Shaping a nanobody against a plant nucleoside diphosphate kinase

A phenylalanine sits on a strand near the beginning of the target, a nucleoside diphosphate kinase 1 from flowering plants. Its ring lies beneath several leucines of our starting binder, a 126-residue nanobody. All structures and changes in binding here are computed, not measured.

Target sequence: MEQTFIMIKPDGVQRGLVGDLISRFEKRGFFLRGLKLITVERSFAEKHYEDLSAKPFFAGLVEYIISGPVVAMVWEGKNIVSTGRKMIGATNPSNAEPGTIRADFAIEVGR

Starting nanobody: QVQLQESGGGLVQAGGSLRLSCAASGSISSFLAVGWYRQAPGKEREFVAGILVVDVTKYADSVKGRFTISRDNAKNTVYLQMNSLKPEDTAVYYCAVAGLLRGYGYTLSNLPPDYWGQGTQVTVSS

Predicted complex (target, then binder):
């Protein structure tokens, strides 16, 4: 079976979206293998966004991701990487569909 | 800046055991993953074992049942217990970490580390 990492960003945690995501994944038949409430350290956020370090919005990105706890999870299931991305809303915001969790609250568009 | 220091390597006879340690300068409870990799002379570096922030563990097929990864958050240290060692386990072993944000855009089987240690030599004699 395939496993995937899912992280709910600080604003998603603050707005109470954690329970909704967990409920949707369990109802889809996926298995929660791990869950932890943690904070992203500044040094890791700065390294993650380092190719943007000269941009005027860089400091804001770092402050956002470290502004509060995130929920880190590992889920297991058949085709969970592709199915999980569809359920959370695609990496392109225009692909958000009825019944999906918006991408701006659950999945950062990747590097 | 995260710094990683491996220790516990050495020479051991086949069938023997070693325990590797990786001490981190940052809090290991904040990493997405801490892992062990190894590189034998003339070969590419390969994944050995990893432990995620949520305590899910993964192992290369070649070491399953013989190696155990664990961590002690209070000591900020990750361990690799290596039992039933074989000559083909001879390599430089590296500790590596991936930050939480590596969870974006990568599968758990293909996480590129953010930081590497300097390595510790393990030599298994026949």
């Amino acid at each position: 079976m395939e496993q995937t990492f899912i992280m709910i960003k600080p604003d998603g945690v603050q707005r109470g979206l954690v329970g909704d995501l967990i409920s949707r994944f369990e109802k889809r038949g996926f298995f929660l293998r791990g869950l932890k409430l943690i904070t992203v350290e500044r040094s890791f956020a700065e390294k993650h966004y380092e190719d943007l370090s000269a941009k005027p919005f860089f400091a804001g990105l770092v402050e956002y991701i470290i502004s509060g706890p995130v929920v880190a999870m590992v889920w297991e299931g058949k085709n969970i990487v592709s199915t999980g991305r569809k359920m959370i809303g695609a990496t392109n915001p225009s692909n958000a569909e009825p019944g999906t969790i918006r991408a701006d609250f659950a999945i950062e568009v990747g590097r | 800046q995260v710094q990683l220091q491996e220790s516990g390597g050495g020479l051991v006879q086949a069938g023997g055991s070693l325990r590797l340690s990786c001490a981190a300068s940052g809090s290991i409870s904040s990493f997405l993953a801490v892992g062990w990799y190894r590189q034998a002379p003339g070969k590419e570096r390969e994944f050995v074992a990893g432990i995620l922030v949520v305590d899910v563990t993964k192992y290369a097929d070649s070491v399953k049942g013989r190696f155990t990864i664990s961590r002690d958050n209070a000591k900020n240290t990750v361990y690799l217990q290596m039992n039933s060692l074989k000559p083909e386990d001879t390599a430089v072993y590296y500790c590596a970490v991936a930050g939480l944000l590596r969870g974006y855009g990568y599968t758990l089987s293909n996480l590129p580390p953010d930081y590497w240690g300097q390595g510790t030599q393990v030599t298994v004699s026949s």

Numbering runs sequentially along each chain, with no antibody scheme. Substitutions are always in the binder, mostly in its three binding loops, CDR1 to CDR3.

1. Does a candidate with G99S and D114T improve on the starting design? Result: No, predicted binding is on a par. In CDR3, Ser99 rests against target Phe44, which glycine only grazed, while Thr114 keeps aspartate's contact with target Lys47. The pose shifts, trading contacts elsewhere.

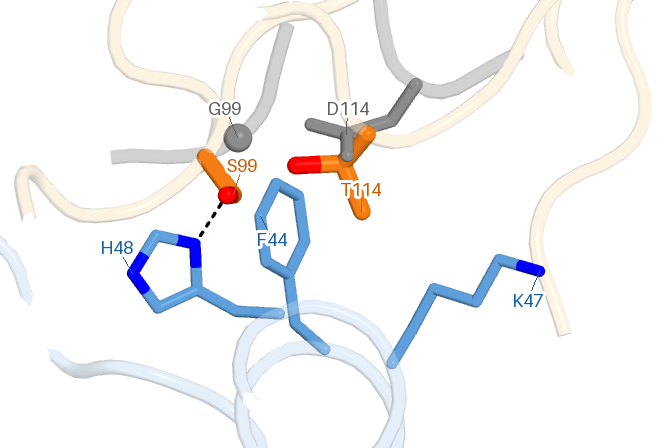
D114T and G99S near target Phe44, Lys47 and His48, with old side chains gray, new ones orange and target residues blue. Dashes in these pictures mark polar contacts in a single prediction; a bond that most other predictions lack is treated as absent in the text.

2. If the binder acquires L101H, G105D and Y115Q in CDR3, which way does binding move? Result: Probably nowhere. Asp105 forms a salt bridge with target Arg85 in a shifted pose. However, His101 gives up leucine's packing around target Met7, Val40 and Ile65, and Gln115 loses target Phe44. Gains and losses may cancel.

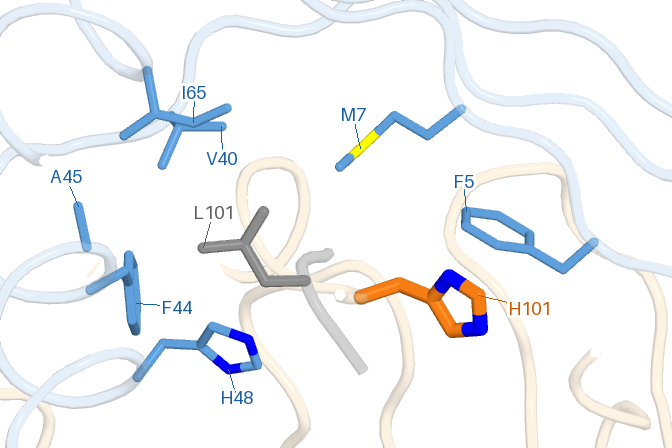
L101H near target Met7, Val40, His48 and Ile65.

3. How would binding shift with L52K and V56W in CDR2? Result: It would likely weaken. Leu52 originally skims target Val74, and Val56 lies against target Arg33. The candidate has no reliable pose, so contacts cannot tell us whether the new charge or the added bulk matters.

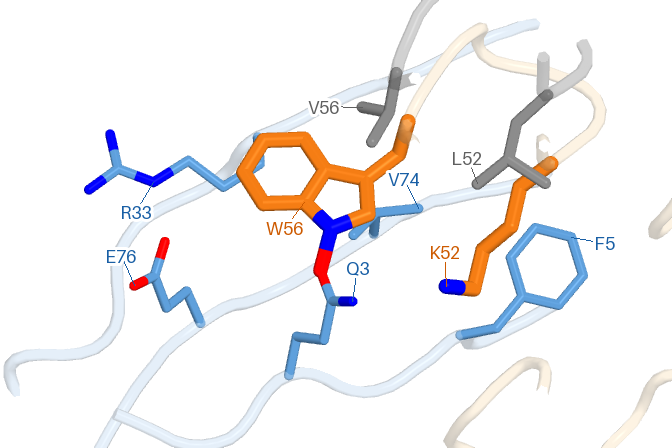
V56W and L52K near target Arg33 and Val74.

4. Would V53I and Y104W make the binder worse or better? Result: Neither, by prediction. As the pose shifts, CDR2 residue 53 moves from target Ile38 to Lys36 and Ala72. In CDR3, residue 104 leaves target Met7 and Lys9 for the helix bearing Gly84, Arg85 and Ile88, exchanging one surface for another.

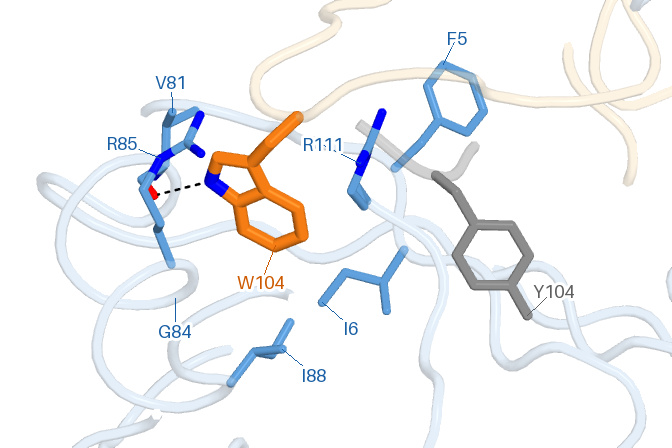
Y104W near target Gly84, Arg85 and Ile88.

5. Do F31D and L101V compromise recognition of the target? Result: No, modelled recognition is about the same. In CDR1, Asp31 trades aromatic packing on target Phe44 for a salt bridge with target Lys36. Val101 keeps target Val40, His48 and Ile65 in a shifted pose, losing Met7 and Ala45 but reaching Tyr49.

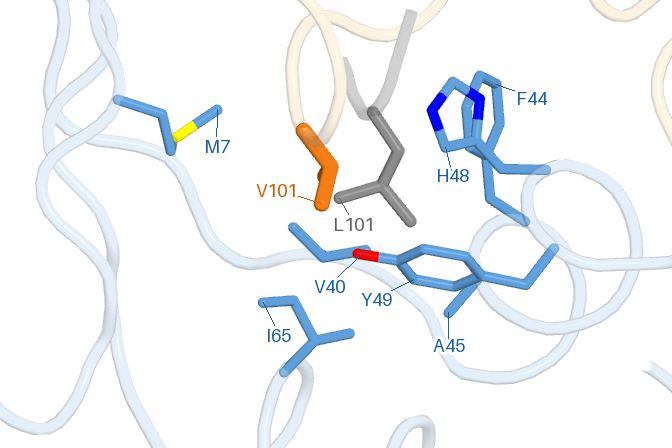
L101V near target Met7, Val40, His48 and Ile65.

6. Do L100H, L108Q and Y115W in CDR3 tend to improve or spoil binding? Result: They improve predicted binding. His100 makes only light contact where leucine packed on target Phe5, Ile38 and Val40, and Gln108 lets go of the strand around Phe5. Trp115 keeps target Phe44 and Lys47. The pose shifts, and CDR2 gains contacts, including a hydrogen bond from Lys58 to target Gln3. That rearrangement may explain more than any one side chain. All three carry forward.

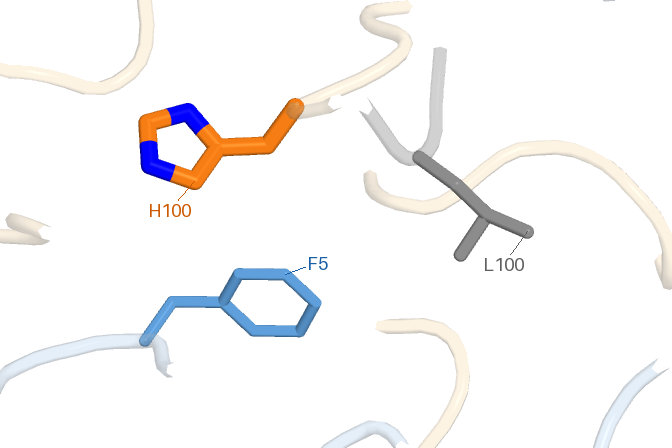
L100H near target Phe5.

7. Does adding G99S and L101V improve on the best design so far? Result: No, computed binding is comparable. Ser99 retains glycine's backbone hydrogen bond to target His48 and adds contact with Lys47. Val101 settles on target Phe5, giving up leucine's contacts around His48 and Tyr49 at no apparent net cost.

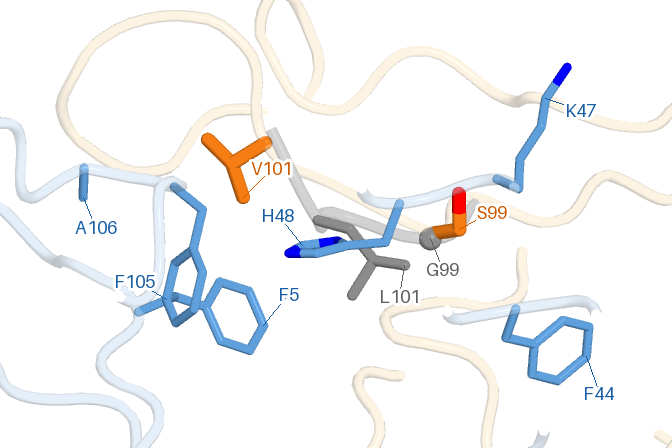
L101V and G99S near target Phe5, Lys47 and His48.

8. With V56K and D114H, which way does binding move? Result: Sharply downward, most likely. Beforehand, Val56 contacts target Arg33 and Val74, and Asp114 hydrogen-bonds to target His48. No dependable pose emerges afterward. Lysine could be repelled by Arg33, but losing the aspartate could also matter.

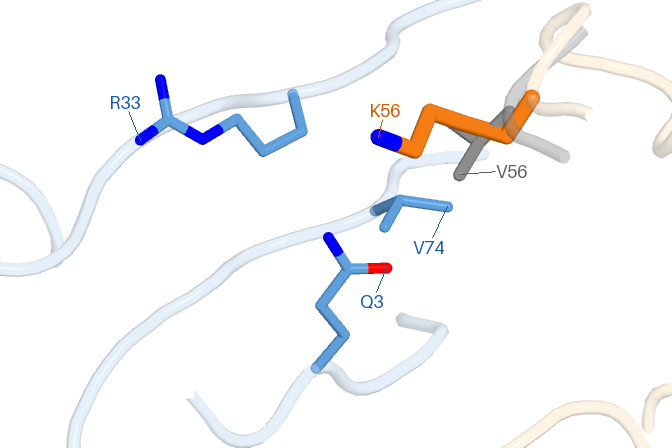
V56K near target Arg33 and Val74.

9. How would binding shift with R102K and Y104F in CDR3? Result: It would probably hold steady. Lys102 loses arginine's salt bridge with target Asp51 and its hold on His48 and Tyr49. Phe104 spreads further over the target helix, adding Val81 and Gly84, which may compensate.

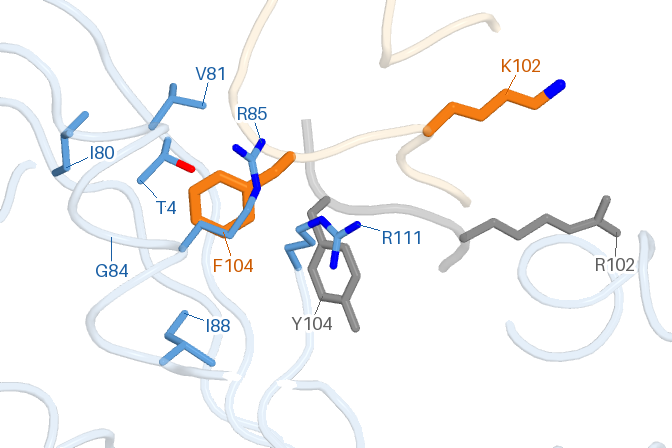
Y104F and R102K, with target Val81, Gly84, Arg85 and Ile88.

10. Would Y104L and Y106W in CDR3 make binding worse or better? Result: Neither, in the model. Leu104 loses tyrosine's contacts with target Thr4, Arg85 and Ile88. Trp106 only brushes target Gln3, where tyrosine lay along Gln3, Thr4 and Phe5. The contacts do not explain why these losses are tolerated.

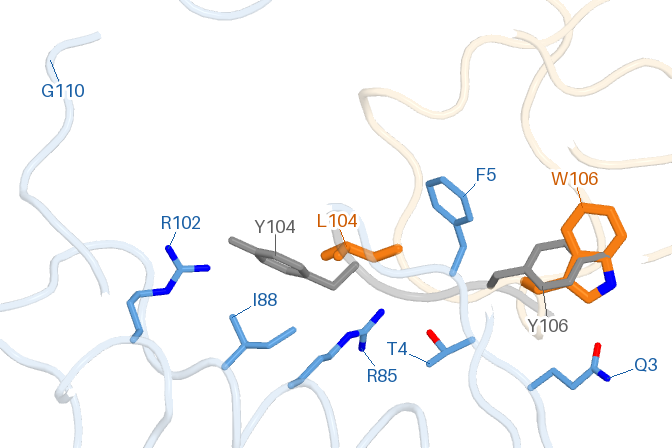
Y104L and Y106W near target Gln3, Thr4, Phe5 and Arg85.

11. Do L32F, L101G and W115Y compromise recognition? Result: Yes, predicted recognition suffers. In CDR1, Phe32 extends beyond target Phe5 to Met7, Ile38 and Val40. But Gly101 sheds leucine's packing, and Tyr115 loses target Phe44. Those losses plausibly outweigh the larger ring's gains.

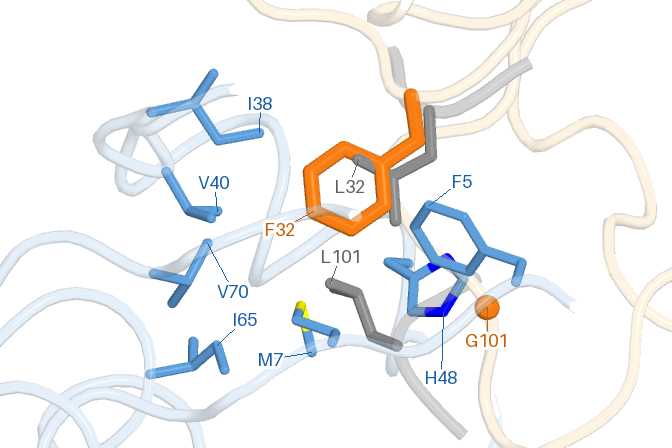
L101G and L32F near target Phe5, Met7, Val40 and His48.

12. Do K58Q and G105M tend to improve or spoil binding? Result: They improve computed binding. Gln58 loses lysine's hydrogen bond to target Gln3. Where glycine hardly touched the target, Met105 fits between strand residues Thr4 and Ile6 and helix residues Val81, Gly84, Arg85 and Ile88. A flexible, nonpolar side chain suits this largely hydrophobic groove, making methionine the likelier contributor. Both carry forward.

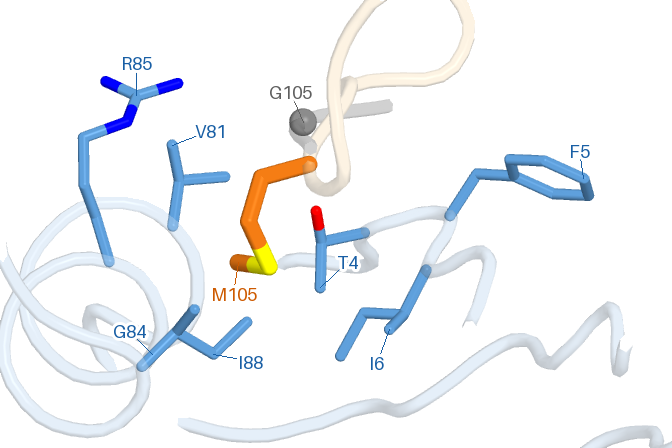
G105M among target Thr4, Ile6, Val81 and Ile88.

13. Does a candidate with L32S and G99L improve on the best design so far? Result: No, predicted binding declines steeply. Ser32 keeps target Phe5 but loses Met7, while Leu99 presses on target Phe44. Serine may cover this nonpolar patch poorly, or leucine may crowd CDR3; the pair cannot separate these explanations.

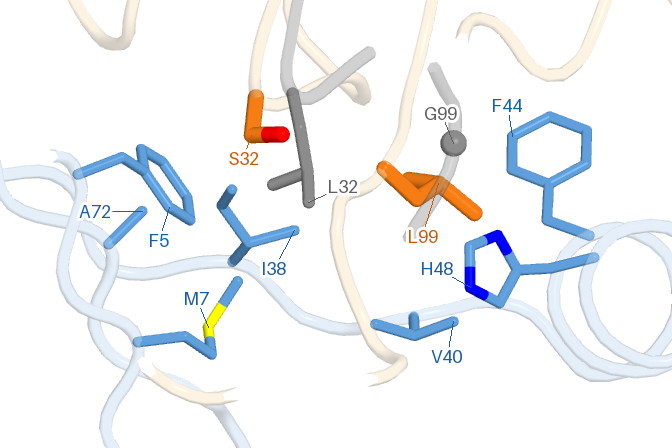
L32S and G99L near target Phe5, Met7 and Phe44.

14. If the binder acquires V56E and L101F, which way does binding move? Result: Far downward, most likely. Glu56 stays beside target Arg33 without forming a salt bridge and loses Val74. Phe101 adds target Met7, yet binder Leu52 and Leu111 both come off target Phe5. Every replacement of Val56 so far accompanies a decline, suggesting that a small nonpolar residue fits best.

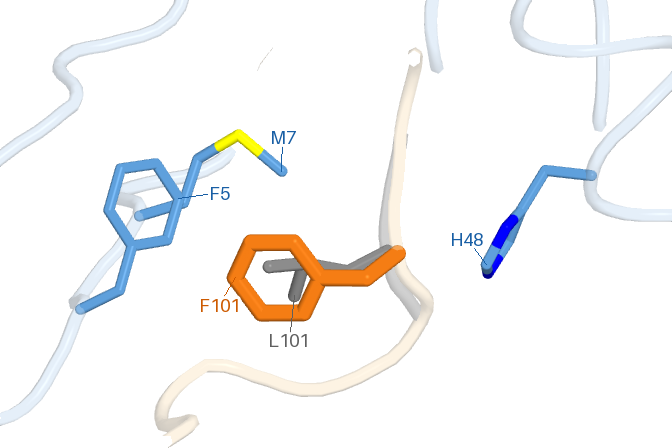
L101F near target Phe5, Met7 and His48.

15. How would binding shift with F31L and L101V? Result: It would probably strengthen. Leu31 preserves the contact with target Phe44. Val101 moves from target Phe5 to Met7 and makes a backbone hydrogen bond to Lys9, while binder Ser30 hydrogen-bonds to target Glu41. Earlier candidates containing L101V were level, so any benefit from valine seems to depend on its surroundings. Both carry forward.

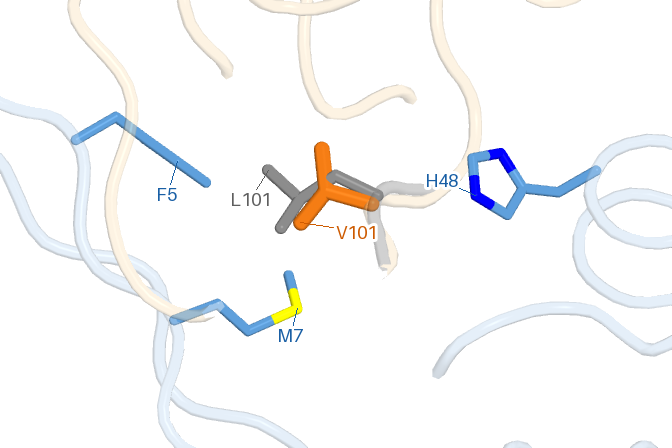
L101V near target Phe5, Met7 and His48.

16. Would L31F, M105G and W115Y make the binder worse or better? Result: Much worse, by prediction. Phe31 still meets target Phe44, but Tyr115 loses it and only grazes Lys47. Gly105 makes a backbone hydrogen bond with target Phe5 while vacating methionine's groove. The lost packing at 105 and 115 is the likeliest cause.

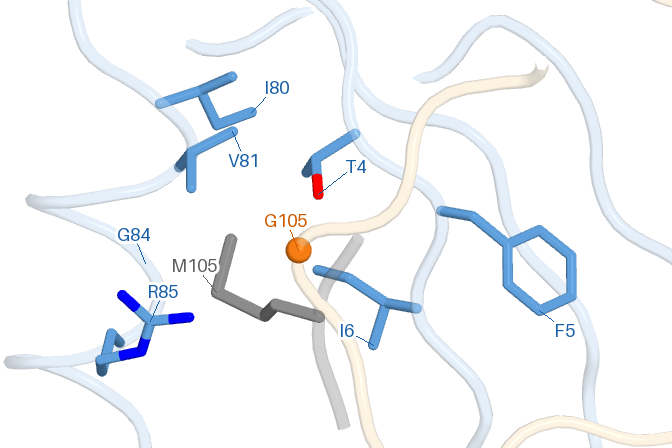
M105G near target Thr4, Ile6, Val81 and Arg85.

17. Do Q58E and Y104K compromise recognition? Result: Yes, modelled recognition falls severely. Glu58 loses a faint contact with target Gln3. Lys104 loses tyrosine's backbone hydrogen bond with target Met7 and its packing on Lys9. Because uncharged replacements at 104 were tolerated earlier, positive charge near target Lys9 and Arg111 may be unwelcome, though Glu58 could contribute.

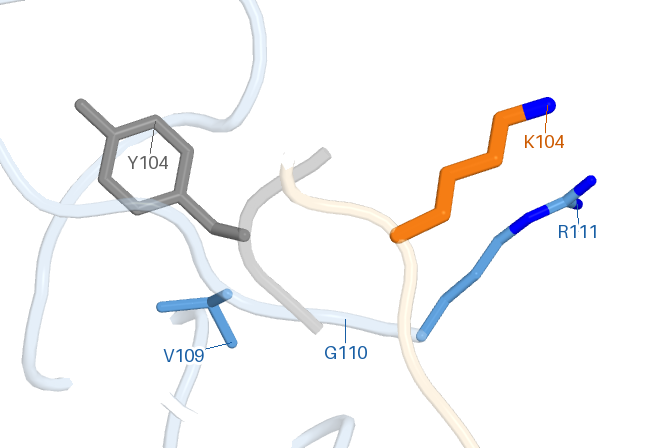
Y104K with target Val109, Gly110 and Arg111.

The best design overall is candidate 15, carrying F31L, K58Q, L100H, L101V, G105M, L108Q and Y115W. Its predicted binding is far better than the start's, with moderate confidence in the interface.

Final nanobody: QVQLQESGGGLVQAGGSLRLSCAASGSISSLLAVGWYRQAPGKEREFVAGILVVDVTQYADSVKGRFTISRDNAKNTVYLQMNSLKPEDTAVYYCAVAGHVRGYMYTQSNLPPDWWGQGTQVTVSS

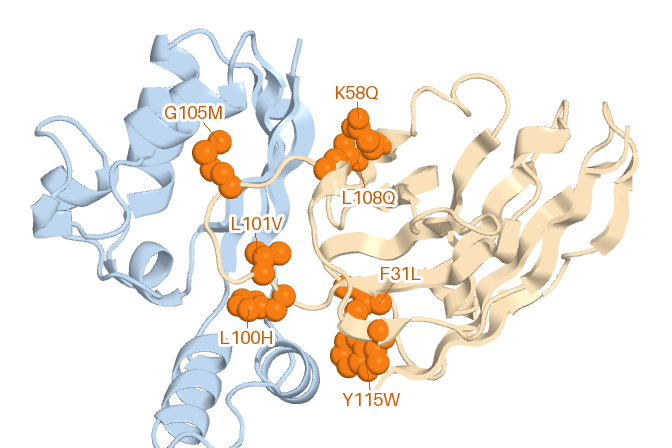
The final complex, with the target pale blue, the binder pale orange and changed side chains as orange spheres.

What does this target want? Substitutions always came in groups, so individual preferences are inferences. The predictions favor nonpolar coverage: binder Leu32 over target Phe5 and Met7, Val54 and Val56 around target Val74, Leu31 and Trp115 on target Phe44, and especially Met105 in the groove between strand and helix. Binder Tyr104 and Tyr106 add backbone hydrogen bonds along the target's strand, while His100, Arg102 and Asp114 supply polar contacts around target His48 and Asp51.

The predictions also favor a small residue at binder position 99 and a compact aliphatic one at 101. They argue against bulk or charge at 56, serine at 32, lysine at 104, and retreating to glycine at 105 or tyrosine at 115. Candidates that added salt bridges only broke even in the model, so they favor filling nonpolar space while preserving the surrounding contacts.